Engineer: The target is a bacterial DUF6434 domain-containing protein: MAGRITPMSMVMTMADKRDWHSDPITSDTLIDGGYKTTQNVRRFFKAQIGDHFKFDRAFMAWMKSRQGATMGDAVREWCAREAGK

The starting nanobody, numbered sequentially rather than by an antibody scheme, is: ELQLVESGGGLVQAGGSLTVSCAASGFTSSTIWQGWSRQAPGKERELVAGILSTGNTYYADTVKGRFTISRDNAKNTLYLQMNSLKPEDTAMYYCARLDPDAVDPDTIKRYWGQGTQVTVSG

Backbone model:
Amino acid sequence: MAGRITPMSMVMTMADKRDWHSDPITSDTLIDGGYKTTQNVRRFFKAQIGDHFKFDRAFMAWMKSRQGATMGDAVREWCAREAGK
Amino acid sequence: ELQLVESGGGLVQAGGSLTVSCAASGFTSSTIWQGWSRQAPGKERELVAGILSTGNTYYADTVKGRFTISRDNAKNTLYLQMNSLKPEDTAMYYCARLDPDAVDPDTIKRYWGQGTQVTVSG
Repeated sequence: MAGRITPMSMVMTMADKRDWHSDPITSDTLIDGGYKTTQNVRRFFKAQIGDHFKFDRAFMAWMKSRQGATMGDAVREWCAREAGK
Repeated sequence: ELQLVESGGGLVQAGGSLTVSCAASGFTSSTIWQGWSRQAPGKERELVAGILSTGNTYYADTVKGRFTISRDNAKNTLYLQMNSLKPEDTAMYYCARLDPDAVDPDTIKRYWGQGTQVTVSG
């Protein structure tokens, strides 16, 4: 029973979702249900915005709620939020 | 001392084009981004276009394909070219700037101009 569904292909299927720790992120990358705020994500935002980029709690929450938006959309949202503060 | 001054607003017929400009003076530090927001009466301010220090540009979906942001570094001036204008584009257009604070570079300073009115009729 347990050995039947834990073959390497089953592990590969679970690992086939985007790895937010290591998979390359571009402006076209979609935020998915497995999204996590990782150092790879922070590097993406710093590359787009510059080293002054920082998450705050509200923007972290927005990222976690926005499946289907692109990472480019997220850059725009950060800019809008910072401008409005 | 630090100033952002918008200009180029006016009355234009639907389908027309207009360029608004933002002249910056007194700014000596790097910017994080520069952009344009707009606010129509009774509506919330909307960020319509921006350009990041990295050179990347972005646009709100409502203006994508019709508006183009650009910058002339020699004149220290930011532009927004607005084509195929619609009555719903009527708003006060504000130039905006996010810079690192000169004293504490981990702090972000926000600067806004006084705005230029764009009115689209017809």

Analyst: All structures and effects of sequence changes here are computed, not measured.

Engineer: Does S53Y improve this binder's affinity for the target?

Analyst: No, predicted affinity drops. Ser53, in the binder's CDR2 loop, hydrogen bonds to the backbone of target Ile49. The tyrosine candidate cannot be placed reliably, so its contacts are unknown, but a large ring may not fit so near the target's main chain.

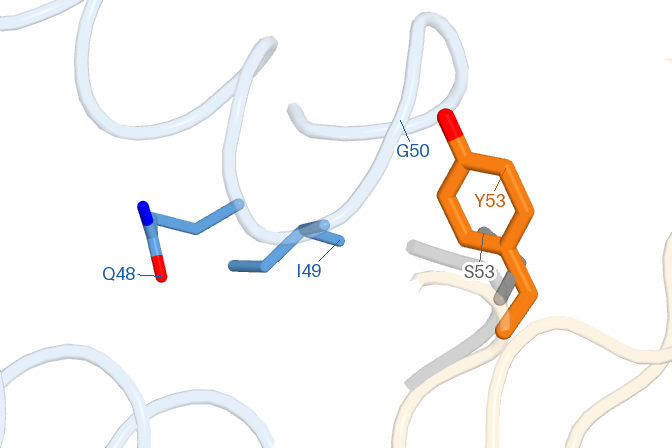
S53Y near target Gln48, Ile49 and Gly50, with the old side chain gray, the new one orange and target residues blue. Only one of the repeated predictions is pictured each time, with dashes for its possible hydrogen bonds; the text goes by what most predictions agree on, which may be fewer bonds.

Engineer: Does R110L gain or lose affinity compared with the starting design?

Analyst: It loses a great deal of predicted affinity. Arg110 in CDR3 forms a salt bridge with target Glu82, hydrogen bonds to its backbone and lies against target Lys85. No dependable complex emerges with leucine, whose side chain offers neither charge nor hydrogen bonding, a likely reason for the loss.

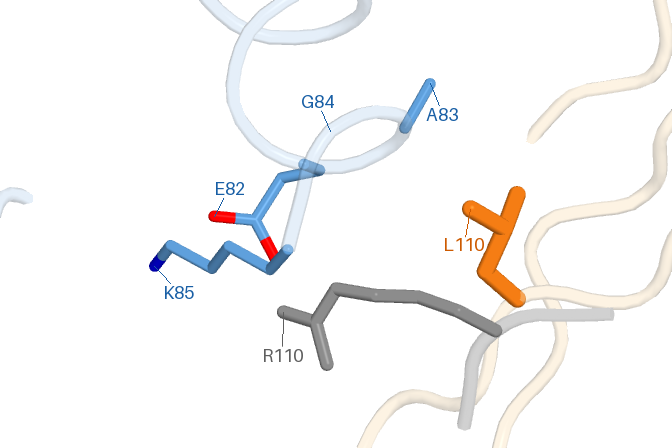
R110L beside target Glu82, Ala83 and Lys85.

Engineer: Evaluate L52T: better binder, worse binder, or equivalent?

Analyst: A far worse binder, as modelled. Leu52 in CDR2 rests against target Ile49, a pairing of hydrophobic side chains. The candidate's position is uncertain, but the shorter, more polar threonine probably covers that patch poorly.

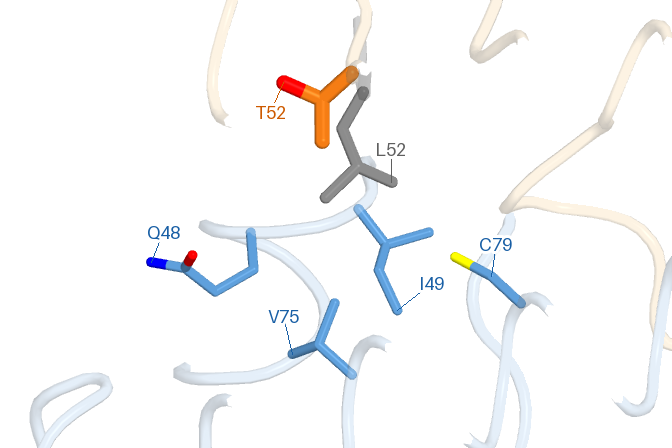
L52T laid onto the earlier design's pose, with target Gln48, Ile49, Val75 and Cys79.

Engineer: Does L98D improve affinity?

Analyst: No, predicted affinity drops sharply. Leu98 in CDR3 sits against target Glu82. There is no trustworthy arrangement for the aspartate candidate, though putting a negative charge beside that glutamate could cause repulsion as well as removing nonpolar surface.

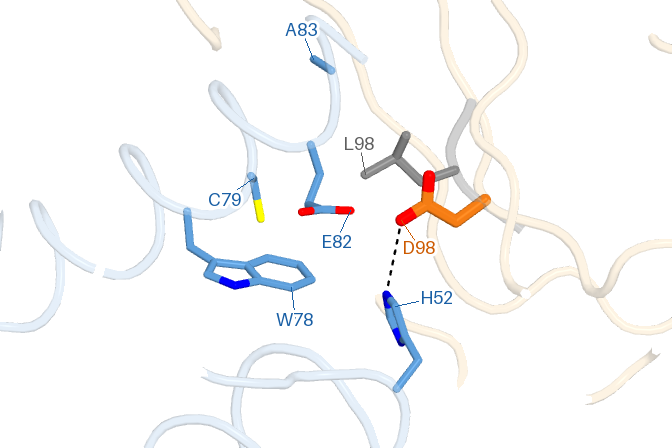
L98D among target Trp78, Cys79, Glu82 and Ala83.

Engineer: Does a candidate with T54F and I108K gain or lose affinity?

Analyst: It loses heavily in the prediction. Thr54 in CDR2 touches target Gln48 and hydrogen bonds to its backbone, while Ile108 in CDR3 leans on target Trp78. The new contacts are unresolved. Phenylalanine might crowd the backbone, or lysine might be a poor substitute in a hydrophobic contact; their effects cannot be separated.

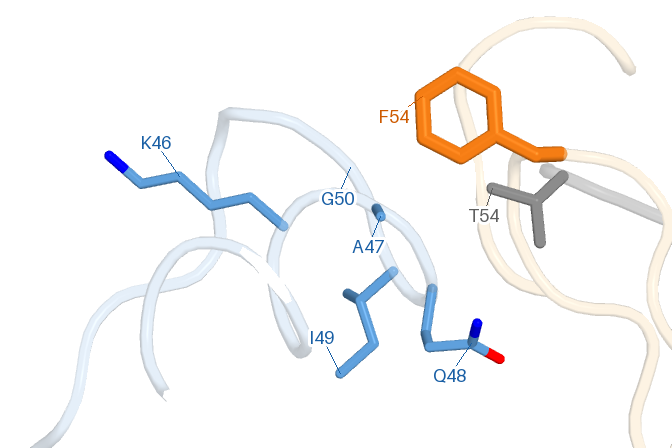
T54F beside target Ala47, Gln48 and Ile49.

Engineer: How about S53I with D106I: better, worse, or equivalent?

Analyst: A worse binder, by prediction. Isoleucine lacks both the hydroxyl of binder Ser53, near target Ile49, and the charge that lets Asp106 in CDR3 pair with target Lys54. With no reliable structure and both replacements made together, neither can be singled out.

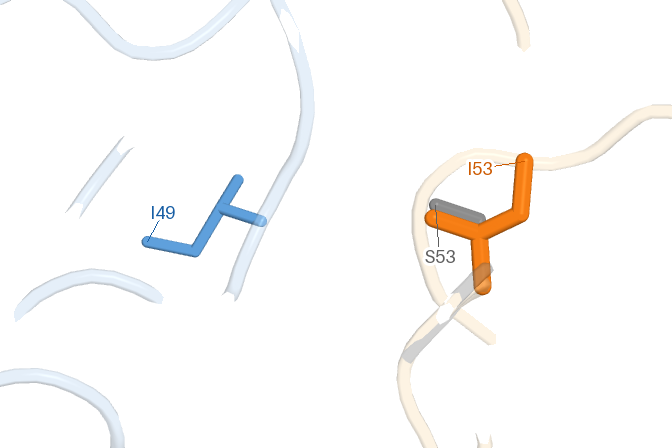
S53I next to target Ile49.

Engineer: Do L52Y and L98Y together improve affinity?

Analyst: No, computed affinity falls steeply. These binder leucines meet target Ile49 and Glu82, respectively. Where the tyrosines would settle is unclear, but one or both rings may be too bulky for sites that accommodate leucine.

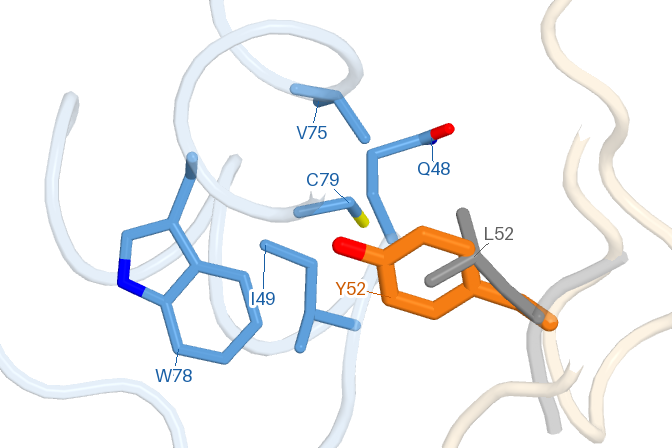
L52Y superimposed on the earlier design's pose, with target Ile49, Val75, Trp78 and Cys79.

Engineer: Does R110Y gain or lose affinity against the best design so far?

Analyst: It is predicted to lose a lot, and no convincing binding geometry appears. Tyrosine can donate a hydrogen bond, but cannot reproduce the salt bridge from binder Arg110 to target Glu82. Taken with the leucine result, this suggests that a large neutral side chain is not enough here.

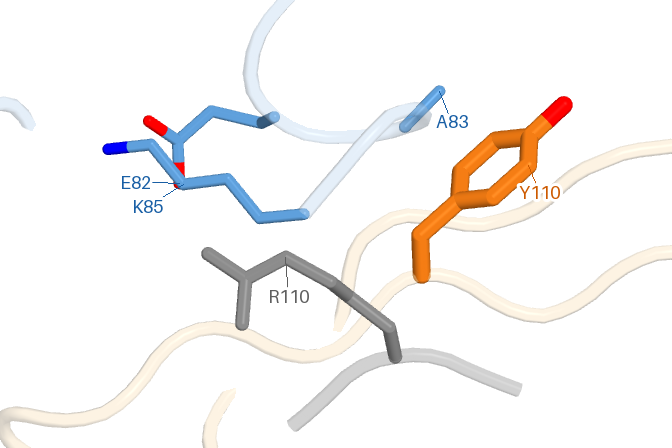
R110Y near target Glu82, Ala83 and Lys85.

Engineer: Evaluate I108Q with R110N: better, worse, or equivalent?

Analyst: A worse binder, as computed. Neutral amides replace the isoleucine against target Trp78 and the arginine paired with target Glu82. The candidate's placement is doubtful, so I can only infer a cost from losing hydrophobic contact, charge pairing or both.

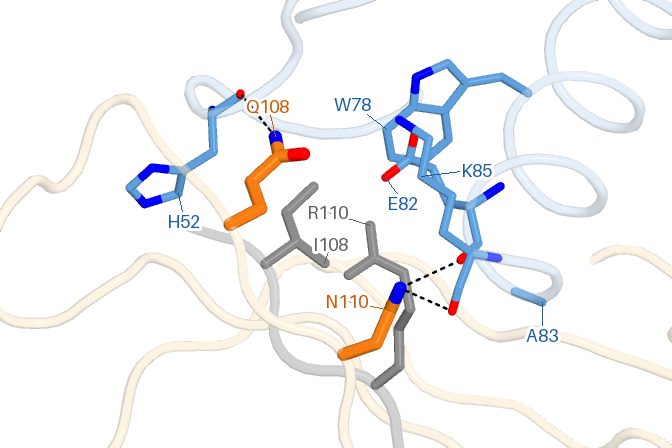
R110N and I108Q with target His52, Trp78, Glu82 and Lys85.

Engineer: Does combining L52Y and P105S improve affinity?

Analyst: No, expected affinity is far lower, and the complex is poorly defined. Binder Leu52 originally meets target Ile49, and the backbone of Pro105 in CDR3 hydrogen bonds to target His52. Serine could keep a backbone bond but might loosen the loop. Tyrosine is again a suspect, though it has not been tried alone.

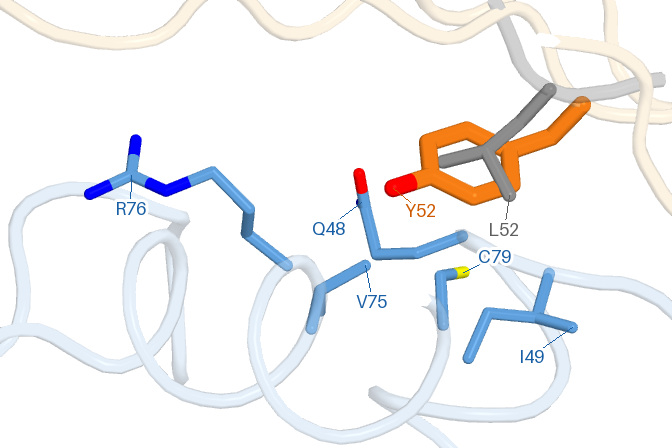
L52Y amid target Gln48, Ile49, Val75 and Cys79.

Engineer: Does D106E gain or lose affinity?

Analyst: Neither; predicted affinity is about the same. Binder Asp106 forms a salt bridge with target Lys54, whereas the longer glutamate finds no steady partner. That bridge therefore seems to contribute little. The starting sequence remains the best design so far.

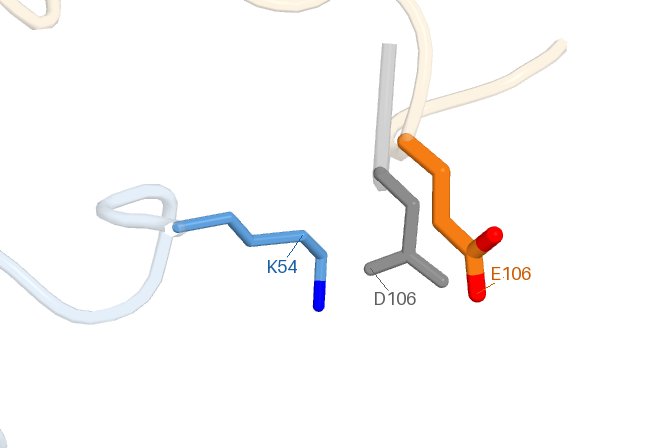
D106E and target Lys54.

Engineer: Is L52I with R110Y better, worse, or equivalent?

Analyst: A much worse binder in the prediction, with no settled orientation. Isoleucine changes the branching next to target Ile49, and tyrosine removes the charge facing target Glu82. R110Y alone already gives a large loss, so this says little about isoleucine at binder position 52.

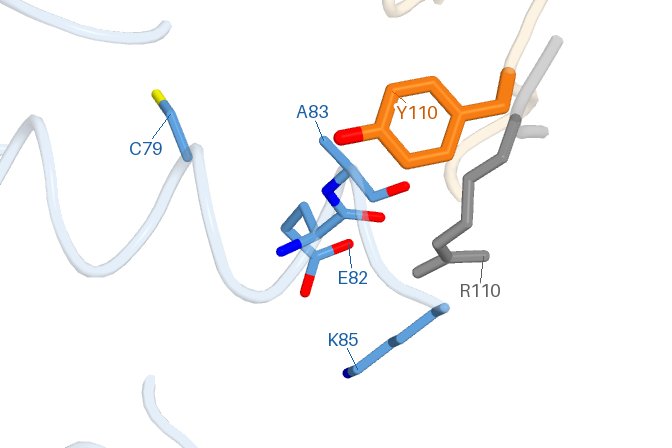
R110Y with target Cys79, Glu82, Ala83 and Lys85.

Engineer: Do P100L and V103D improve affinity?

Analyst: Yes, predicted affinity improves. In CDR3, Leu100 lies against target His52 just as proline does, and neither valine nor aspartate at 103 has a steady target contact. The hydrogen bonds from binder Ser53 to target Ile49 and from binder Pro105 to target His52 disappear, so the contacts do not explain the gain. A change in loop shape is possible. Both replacements carry forward.

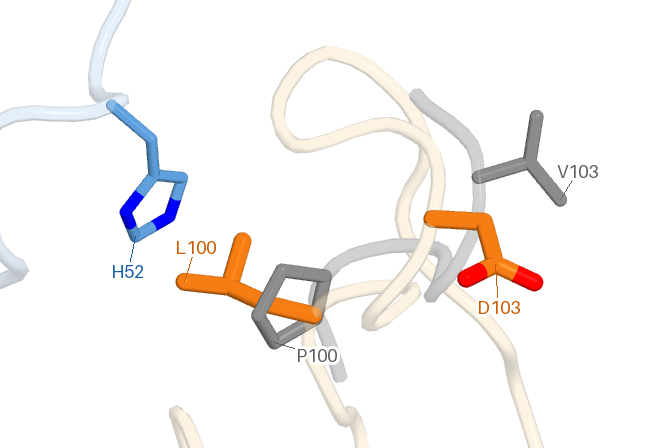
P100L and V103D with target His52.

Engineer: Does Y58F gain or lose affinity compared with that new design?

Analyst: It gains predicted affinity. Either ring at this CDR2 position rests against target Arg76 and Cys79. The contacts show no difference, but removing the hydroxyl may spare the cost of partly burying a polar group. Y58F joins the best design so far.

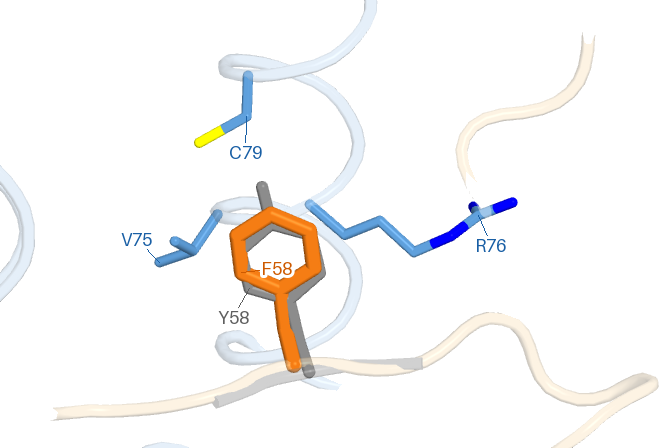
Y58F beside target Val75, Arg76 and Cys79.

Engineer: Evaluate I32F with F58D: better, worse, or equivalent?

Analyst: A far worse binder, as modelled. Phe32 in CDR1 keeps isoleucine's contacts with target His52 and Trp78 and adds Ile49. Binder Asp58 gains a salt bridge with target Arg76, but leaves Cys79 and sits near the like-charged Asp73.

Elsewhere, framework Leu47 loses its backbone hydrogen bond to target Arg76 and its contact with Cys79. Binder Arg110 nears the positive charge of target Lys85, although binder Asp61 is no longer close to target Asp73. Lost packing and new repulsion may outweigh the gains, but neither replacement is isolated.

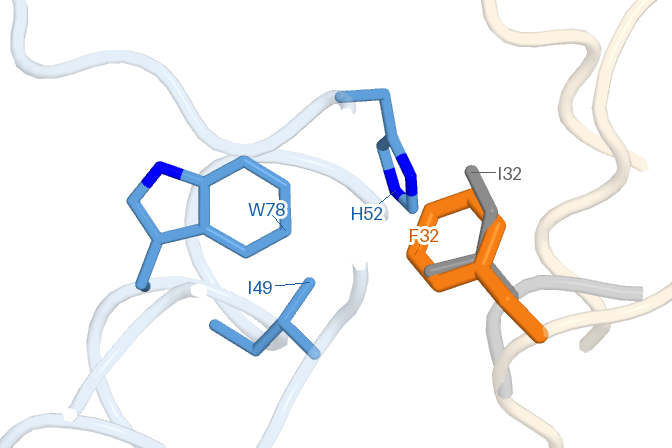
I32F among target Ile49, His52 and Trp78.

Engineer: Do S53G and A102P improve affinity?

Analyst: Yes, computed affinity improves. By now binder Ser53 only grazes target Ile49, and glycine makes no lasting contact. Neither does alanine or proline at 102 in CDR3. Binder Thr54, however, gains contact with target Gln48. Glycine may let CDR2 settle closer, consistent with the losses in candidates carrying larger residues there, or proline may stiffen CDR3. Both are kept.

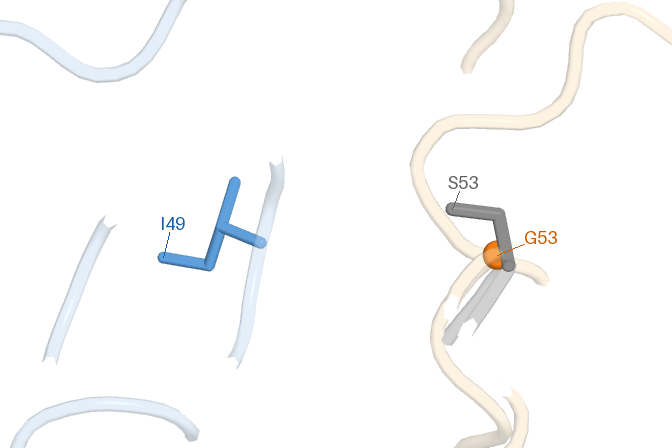
S53G next to target Ile49.

Engineer: Does L52V with N56Q gain or lose affinity?

Analyst: It loses predicted affinity. Binder Leu52 now touches target Gln48 and Val75, while the shorter valine reaches only Gln48. Asn56 in CDR2 hydrogen bonds to that same glutamine, whereas Gln56 merely rests against it. A new salt bridge between binder Lys64 and target Asp73 apparently does not compensate. Side-chain length may matter at either position.

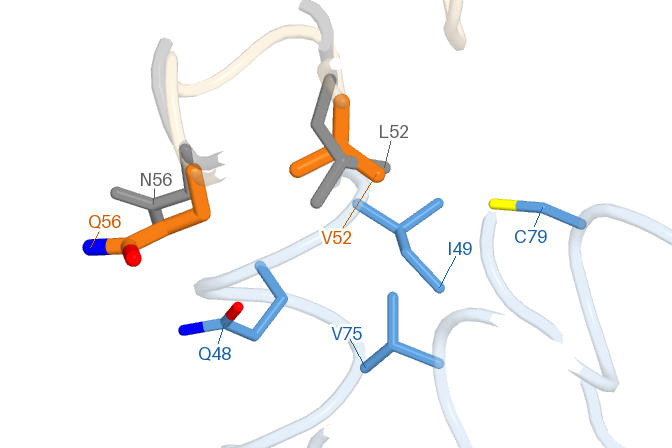
L52V and N56Q with target Gln48, Ile49, Val75 and Cys79.

Engineer: Is L98I with R110K better, worse, or equivalent?

Analyst: A worse binder, by prediction. Binder Ile98 keeps leucine's contacts with target Glu82 and Ala83. Binder Lys110 retains the hydrogen bond to the Glu82 backbone, but loses the salt bridge and touches target Ala83 instead of Lys85.

Other binder residues shift too: Ile32 leaves target Trp78, and Thr54 loses its hold on target Gln48. Meanwhile Trp33 gains a hydrogen bond to target Glu82, Phe58 reaches target Val75, and Ala60 meets target Arg76. Arginine's reach and forked tip may matter beyond its charge, though L98I could share responsibility.

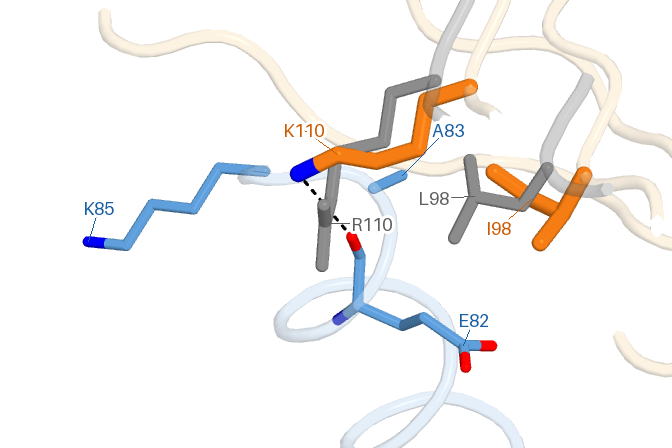
R110K and L98I beside target Glu82, Ala83 and Lys85.

Engineer: Which design comes out best overall?

Analyst: The one carrying S53G, Y58F, P100L, A102P and V103D. It is predicted to bind far better than the starting nanobody, with moderate confidence in its modelled interface. Its sequence is: ELQLVESGGGLVQAGGSLTVSCAASGFTSSTIWQGWSRQAPGKERELVAGILGTGNTFYADTVKGRFTISRDNAKNTLYLQMNSLKPEDTAMYYCARLDLDPDDPDTIKRYWGQGTQVTVSG

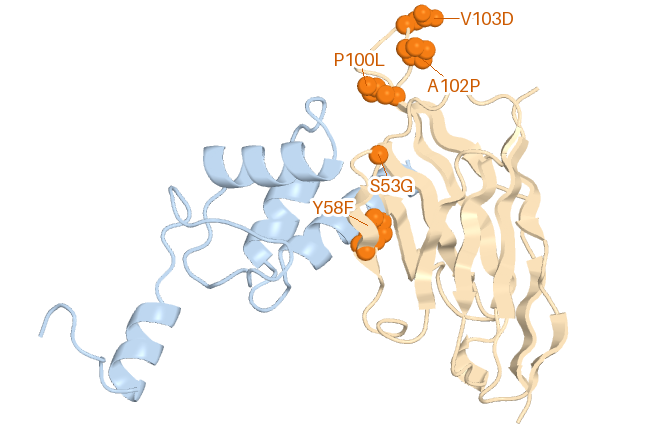
The whole final complex, with the target pale blue, the binder pale orange and side chains that differ from the start as orange spheres.

Engineer: What does this target want from a binder?

Analyst: The predictions favor hydrophobic cover over its helices, supported by well-placed polar contacts. The clearest preferences on the binder are arginine at 110 to pair with target Glu82, leucine at 98 against target Glu82 and Ala83, and leucine at 52 near target Gln48, Ile49 and Val75. At 58, they favor phenylalanine over tyrosine against target Arg76 and Cys79.

Binder Ile32, Trp33, Leu47 and Trp112 supply further nonpolar contact, and Thr54 and Asn56 hydrogen bond to target Gln48, although no candidate tests any of these alone. Gly53 with Pro102, and Leu100 with Asp103, are favored as pairs, perhaps through loop shape.

The predictions argue against neutral residues at binder position 110, a negative charge at 98, a shorter side chain at 52 and bulk at 53. They also caution against valuing every salt bridge equally: the one to target Lys54 appears dispensable, and candidates that gain one while giving up hydrophobic contact are still expected to bind worse.